Researcher: The target is a DUF6968 family protein from Burkholderiales: MPRTALRRIIAKRTYDLAAESGTGSRPVTLAISEPQREPGSGSYRCFYRIAGLQYPVLRYAAGADAVQALLLATVNAASLLYTSDEWKQGRLTQHGSRNLDLPAISRVFGEAVPDKTLELVV

The starting design is a 75-residue minibinder: SAIERSNEYQKRFEKALERLGKKKGVTADQVIDKIVLKPNGALIYQAIQLKALFNGDKISDEELEKLLEKQFDKK

Computed backbone of the complex, before any changes:
Amino acid sequence: MPRTALRRIIAKRTYDLAAESGTGSRPVTLAISEPQREPGSGSYRCFYRIAGLQYPVLRYAAGADAVQALLLATVNAASLLYTSDEWKQGRLTQHGSRNLDLPAISRVFGEAVPDKTLELVV
Amino acid sequence: SAIERSNEYQKRFEKALERLGKKKGVTADQVIDKIVLKPNGALIYQAIQLKALFNGDKISDEELEKLLEKQFDKK
């Protein structure tokens, strides 16, 4: 079955990526698509795209409803950005800050993982 | 390169879903449904996916498929 890339973008944000040389920067965009139920499926997919890094990202989160899929997509995007080489090198920022203003990963695991112990994921 | 490895591991994860689907006589999307629609299923599915994406060099294809199958068979 062919996978749906990005459908309708419902949210978009731009980050700054400093060049490794230290001169100049370029945009990195996060685009989140409308959560939709997959044809022939009982679950939802929320696709998101990250462009401007060395390699493009097009992924989805799955959820039992649109809200869950959307929330998990934002958490997944945060996980990818915060574990990227660009962020670890200090080159990926939002308005000069390494805080990318995305949900904490602790919500991915729910009650099984105390919030304080998840700070190590970042 | 971490993003590049995660893209490769995402393909590996998708193939594990397909293999489990063939084993169970269903499509990969139906495997996802069976896992995601159970209590806490979407969170567990996401945790397995993230483990495959960020620690893919520390989990074998067999271990990954077993994790998925355990959740597929869960009551």
């Amino acid at each position: 079955m062919p996978r749906t890339a990005l459908r309708r973008i419902i949210a978009k944000r731009t980050y700054d990526l400093a060049a490794e040389s230290g001169t100049g920067s370029r945009p990195v965009t996060l685009a989140i698509s409308e959560p939709q139920r997959e044809p022939g499926s009982g679950s939802y997919r929320c696709f998101y795209r990250i462009a401007g890094l060395q390699y493009p990202v097009l992924r989805y989160a799955a959820g039992a409803d649109a809200v869950q899929a959307l929330l998990l997509a934002t958490v997944n995007a945060a996980s990818l950005l915060y574990t990227s080489d660009e962020w670890k090198q200090g080159r990926l920022t939002q308005h000069g800050s390494r805080n990318l203003d995305l949900p904490a990963i602790s919500r991915v695991f729910g009650e099984a993982v105390p919030d304080k112990t998840l700070e190590l994921v970042v | 390169s971490a993003i590049e490895r995660s893209n490769e591991y995402q393909k590996r994860f998708e193939k594990a879903l397909e293999r489990l689907g063939k084993k169970k006589g269903v499509t990969a999307d139906q495997v996802i449904d069976k896992i995601v629609l159970k209590p806490n299923g979407a969170l567990i599915y996401q945790a397995i996916q993230l483990k495959a994406l960020f620690n893919g060099d520390k989990i074998s294809d067999e271990e990954l498929e077993k994790l998925l199958e355990k959740q597929f068979d869960k009551k």

How does it sit on the target?

Modeller: All structures and binding effects here are predicted by computation rather than measured. The binder's first helix lies along target Tyr55 and Arg59. Its second meets target Arg45 and the loop from Ser41 to Ser43. Its third reaches target Tyr60, Leu72 and Asn76, and its fourth rests near target Leu80.

Researcher: What does phenylalanine in place of Gln10 do?

Modeller: The predicted effect is positive. In the first helix, glutamine rests against target Arg59, while the ring covers both Arg59 and Tyr60. A broad aromatic face probably suits these flat side chains. Binder Glu14 loses a salt bridge to target Arg3, but this mutant becomes the incumbent, the design that further substitutions build on and are compared with.

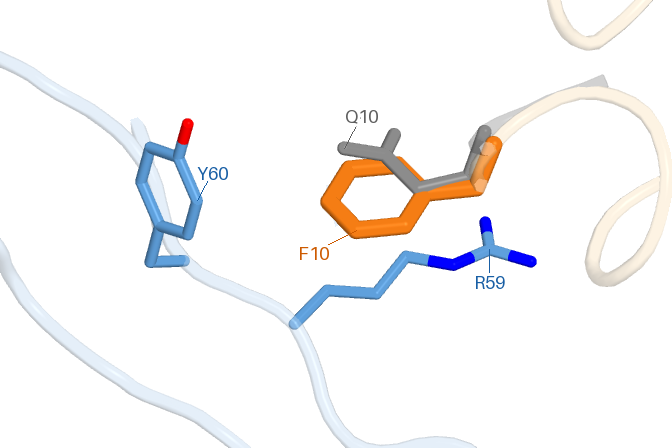
Phenylalanine (orange) in place of Gln10 (gray), with target Arg59 and Tyr60 (blue). Throughout, dashed lines are the polar contacts of just the one model drawn; only those that persist from model to model count as bonds in the text.

Researcher: And leucine in place of Ala2?

Modeller: It ranks worse. Near the start of the first helix, alanine has a backbone hydrogen bond to target Asp85. Leucine loses it and only grazes target Thr83, apparently a poor exchange.

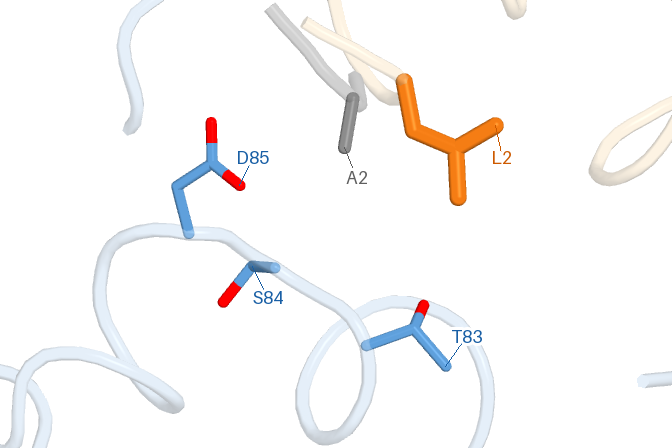
Leucine in place of Ala2, with target Thr83, Ser84 and Asp85.

Researcher: What about glutamine in place of Ala52?

Modeller: The ranking hardly moves, so alanine stays. Neither residue makes lasting contact with the target from this loop position.

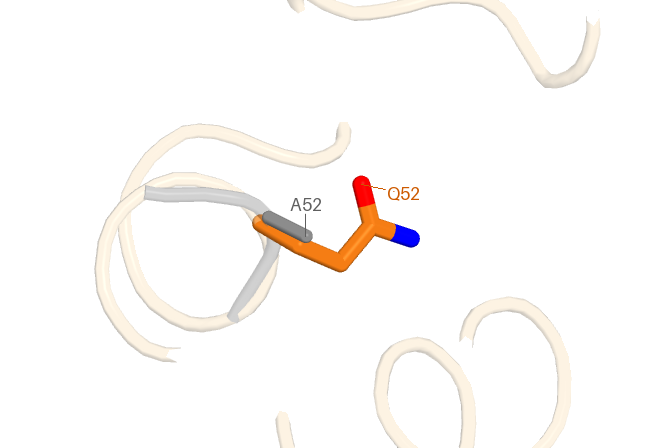
Glutamine in place of Ala52, with no target residue near enough to show.

Researcher: Lysine in place of Leu37?

Modeller: The modelled interaction gets weaker. From the second helix, leucine lies against target Gly42, Ser43 and Ala64, whereas lysine keeps only Gly42. This patch of small, uncharged residues seems to prefer a nonpolar cover.

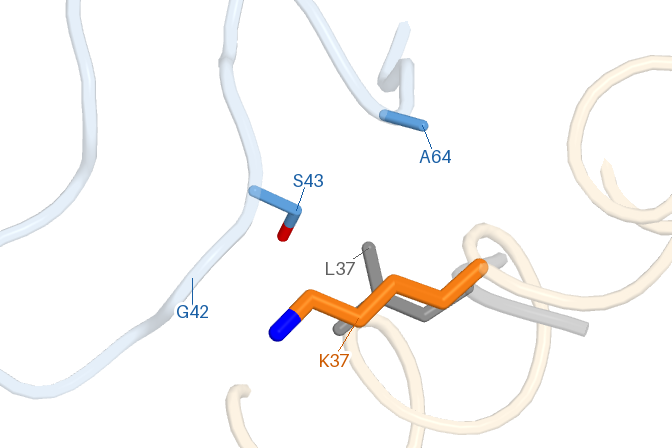
Lysine in place of Leu37, with target Gly42, Ser43 and Ala64.

Researcher: How does tyrosine in place of Phe54 fare?

Modeller: It ranks far better and becomes the incumbent. This fourth-helix ring stays against target Ser79 and Leu80, gives up Thr83, and gains a hydrogen bond to Arg59. The added hydroxyl plausibly lets one residue engage both a target helix and a strand. New hydrogen bonds from binder Glu14 to target Tyr60 and binder Gln49 to target Asn76 may contribute.

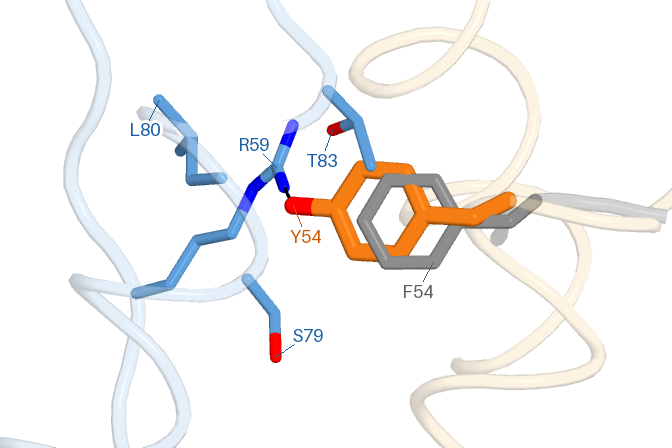
Tyrosine in place of Phe54, with target Arg59, Ser79, Leu80 and Thr83.

Researcher: What does glutamine in place of Ala52 do on this incumbent?

Modeller: Here the predicted effect is negative. The position still has no stable target partner, so its own contacts offer no explanation. The newly gained hydrogen bonds of binder Glu14 and Gln49 disappear, suggesting an indirect cost that depends on the surrounding sequence.

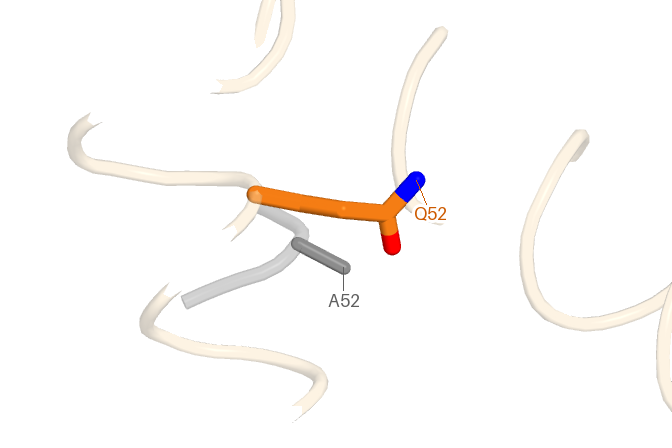
Glutamine in place of Ala52, with the target too distant to draw.

Researcher: Aspartate in place of Glu4?

Modeller: That mutant ranks far worse. Glutamate in the first helix touches target Tyr55 and hydrogen-bonds to it. Aspartate, one carbon shorter, still touches but loses the bond and sits near the negative charge of target Asp85. Lost reach and repulsion are both likely costs.

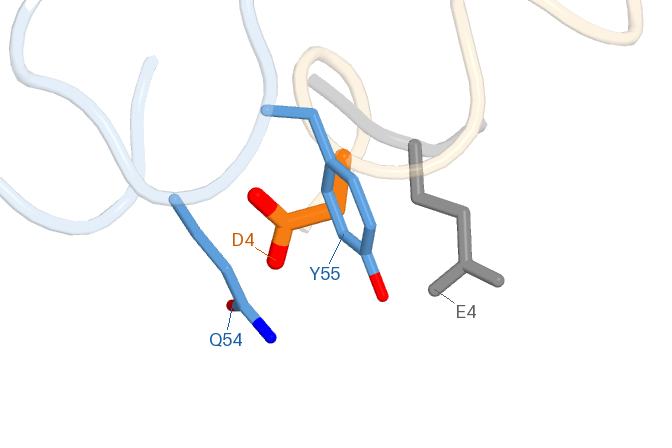
Aspartate in place of Glu4, with target Gln54 and Tyr55.

Researcher: And aspartate in place of Ser6?

Modeller: The modelled interaction gets much weaker. This first-helix serine hydrogen-bonds to target Arg59 through both backbone and side chain, and aspartate retains only the backbone bond. Binder Tyr54 also loses its bond to that arginine. An acid might seem a natural partner, but the geometry appears to favor a small hydroxyl.

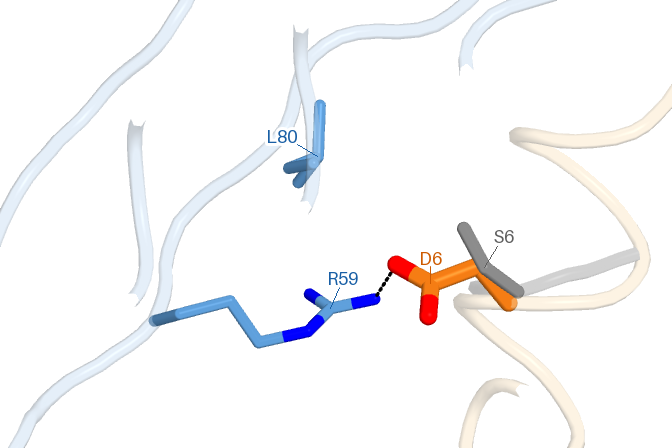
Aspartate in place of Ser6, with target Arg59 and Leu80.

Researcher: What happens with phenylalanine in place of Gln46?

Modeller: The predicted effect is strongly negative. From the third helix, glutamine hydrogen-bonds to target Asn76 and the backbone of Leu72. The ring touches both, plus target Val75 and Ile105, but cannot make those bonds. Hydrogen bonds to target Tyr60 and Arg59 are lost elsewhere, so its bulk may disturb the wider fit.

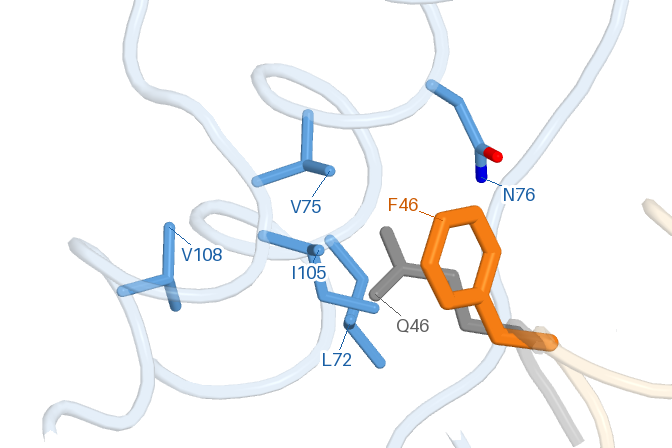
Phenylalanine in place of Gln46, with target Leu72, Val75, Asn76 and Ile105.

Researcher: Lysine in place of Glu14?

Modeller: It ranks much worse. The first-helix glutamate hydrogen-bonds to target Tyr60, while lysine finds no steady partner. Binder Phe10 and Tyr45 also lose contacts with that tyrosine, which suggests that an acceptor here helps organize the cluster.

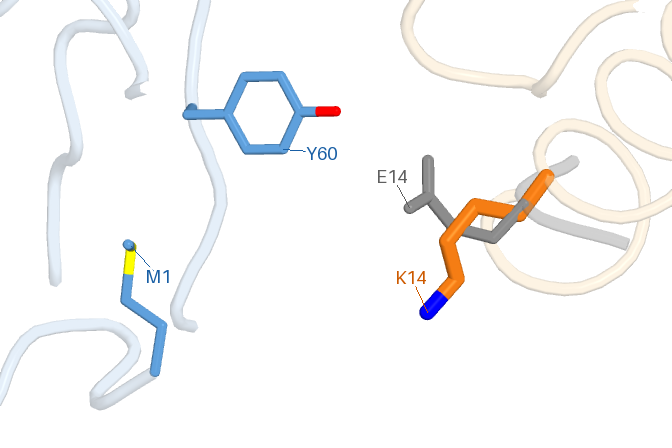
Lysine in place of Glu14, with target Met1 and Tyr60.

Researcher: How about valine in place of Ala42?

Modeller: The modelled interaction weakens. Both residues meet target Gln68 from the third helix, but with valine, binder Tyr45 loses its hydrogen bond to target Tyr60, and binder Gln46 its bond to the backbone of target Leu72. The branched side chain may shift the helix.

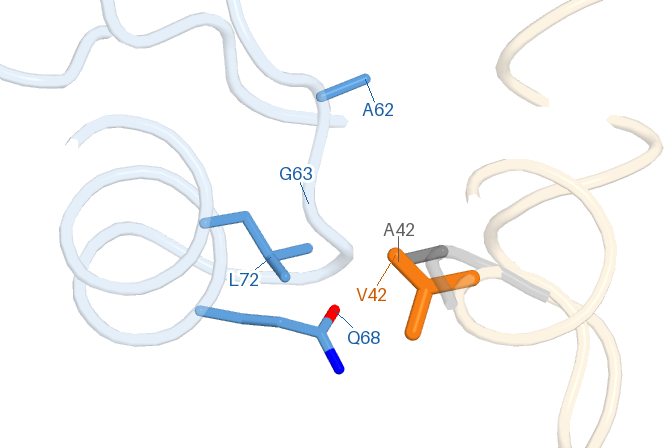
Valine in place of Ala42, with target Ala62, Gly63, Gln68 and Leu72.

Researcher: And proline in place of Lys51?

Modeller: This mutant ranks better and takes over as the incumbent. Lysine has no settled target contact from this loop, whereas proline rests on target Val121. That nonpolar contact and a stiffer loop could both help. Nearby, binder Gln49 switches its hydrogen bond from target Asn76 to the backbone of target Tyr60.

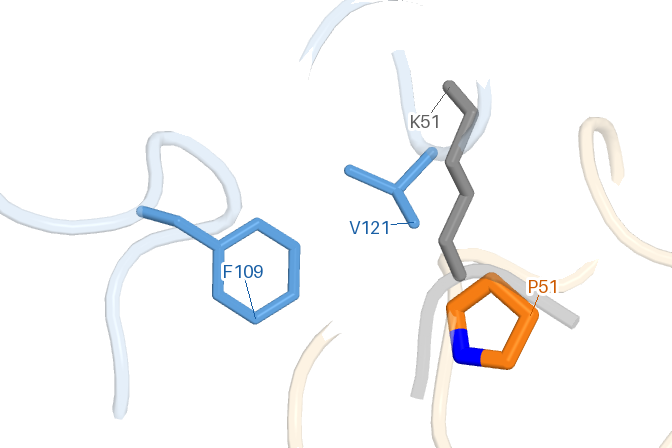
Proline in place of Lys51, with target Phe109 and Val121.

Researcher: What does aspartate in place of Gln46 do?

Modeller: The predicted effect is about neutral, and glutamine stays. Aspartate leaves target Leu72 and Asn76 to touch Ala61 and hydrogen-bond to the backbone of Ala62. Given the phenylalanine result, this position seems to want a polar group, with some freedom in its partner.

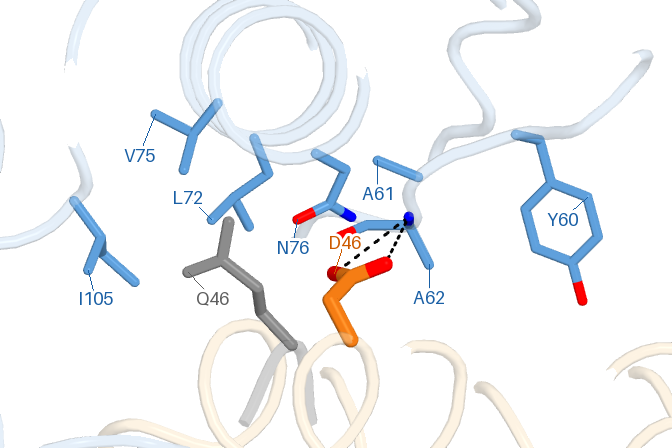
Aspartate in place of Gln46, with target Ala61, Ala62, Leu72 and Asn76.

Researcher: Tyrosine in place of Phe10?

Modeller: It ranks about level, so phenylalanine is kept. Tyrosine still lies on target Arg59 but leaves Tyr60, hinting that a ring against the arginine is what counts most here.

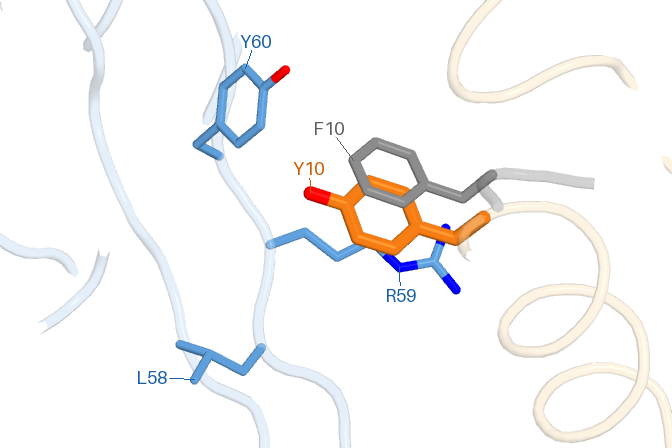
Tyrosine in place of Phe10, with target Leu58, Arg59 and Tyr60.

Researcher: Serine in place of Lys74?

Modeller: The modelled interaction is essentially unchanged, and the incumbent stands. Neither residue holds on to the target from the binder's tail.

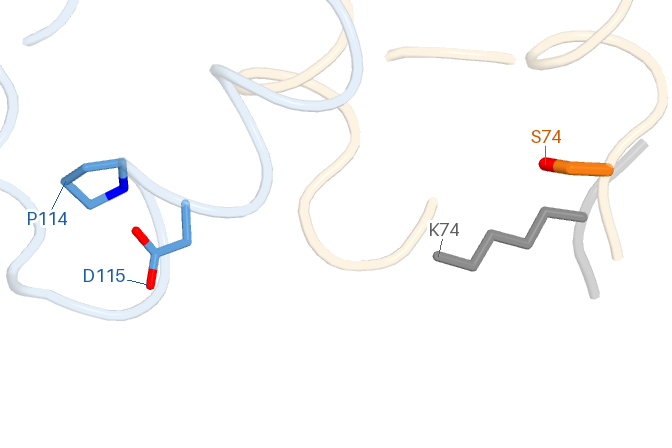
Serine in place of Lys74, with target Pro114 and Asp115.

Researcher: What about phenylalanine in place of Ile44?

Modeller: That substitution ranks worse. Isoleucine in the third helix only brushes target Val113, and the ring makes no steady contact. The cost may be indirect, since binder Gln49 loses its backbone partner at target Tyr60 and binder Leu50 leaves target Leu80.

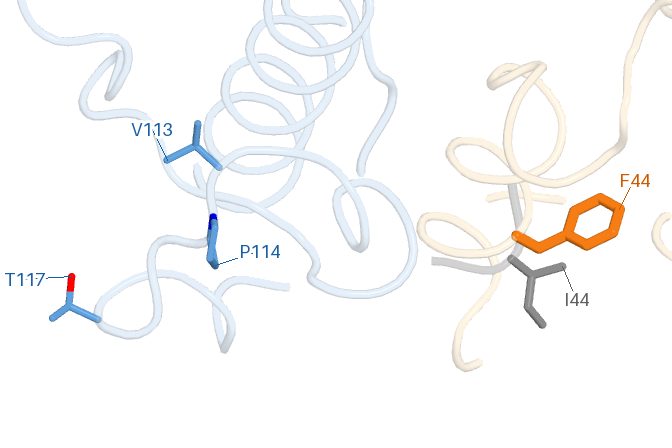
Phenylalanine in place of Ile44, with target Val113, Pro114 and Thr117.

Researcher: And leucine in place of Asp33?

Modeller: It has a large negative predicted effect. This second-helix aspartate hydrogen-bonds to target Ser41 and Ser43 and to the backbone of Gly42 and Ser43. Leucine touches both serines but bonds to neither. The loop's hydroxyls and amides probably need an acceptor such as a carboxylate.

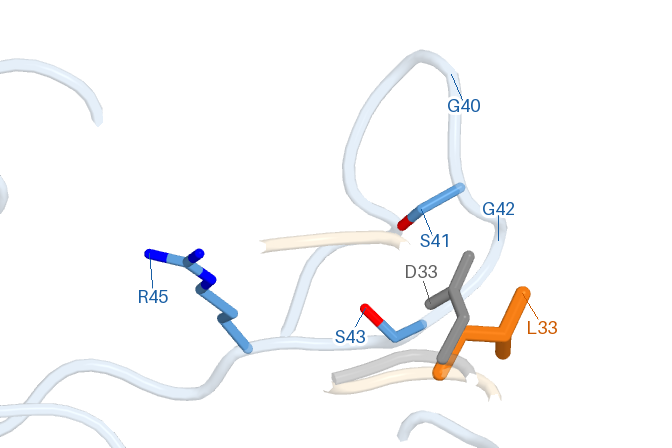
Leucine in place of Asp33, with target Ser41, Gly42, Ser43 and Arg45.

Researcher: Which design comes out best overall?

Modeller: The one with phenylalanine in place of Gln10, tyrosine in place of Phe54 and proline in place of Lys51. It ranks far better than the start, and its interface is predicted with confidence. Its sequence is: SAIERSNEYFKRFEKALERLGKKKGVTADQVIDKIVLKPNGALIYQAIQLPALYNGDKISDEELEKLLEKQFDKK

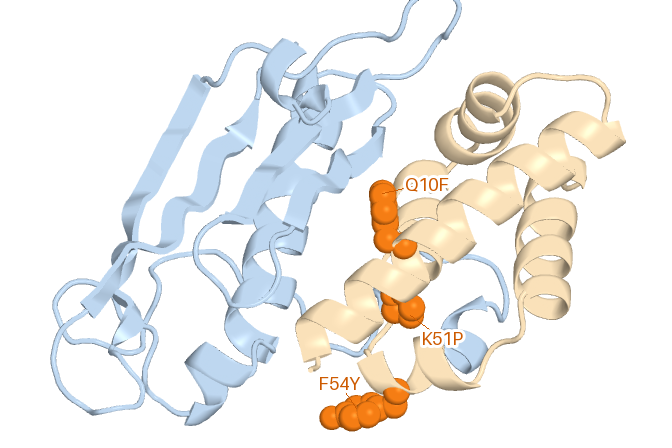
The final complex, with the target pale blue, the binder pale orange and the substituted side chains as orange spheres.

Researcher: So what does this target want from a binder?

Modeller: The predictions favor surrounding target Arg59 and Tyr60 with rings and hydrogen-bonding groups. On the binder, that means an aromatic residue at position 10, tyrosine at 54, serine at 6 and glutamate at 14. They also favor binder Glu4 reaching target Tyr55, binder Asp33 bonding to the target's serine loop, and a polar side chain at binder position 46. Nonpolar contacts suit binder Leu37, beside target Ala64, and binder Pro51, beside target Val121.

They argue against trading hydrogen bonds for hydrophobic bulk, shortening binder Glu4, putting aspartate at binder position 6 or lysine at 14 or 37, and enlarging binder Ala2, Ala42 or Ile44. The substitutions at binder positions 52 and 74, which make no steady target contact, bring no predicted gain.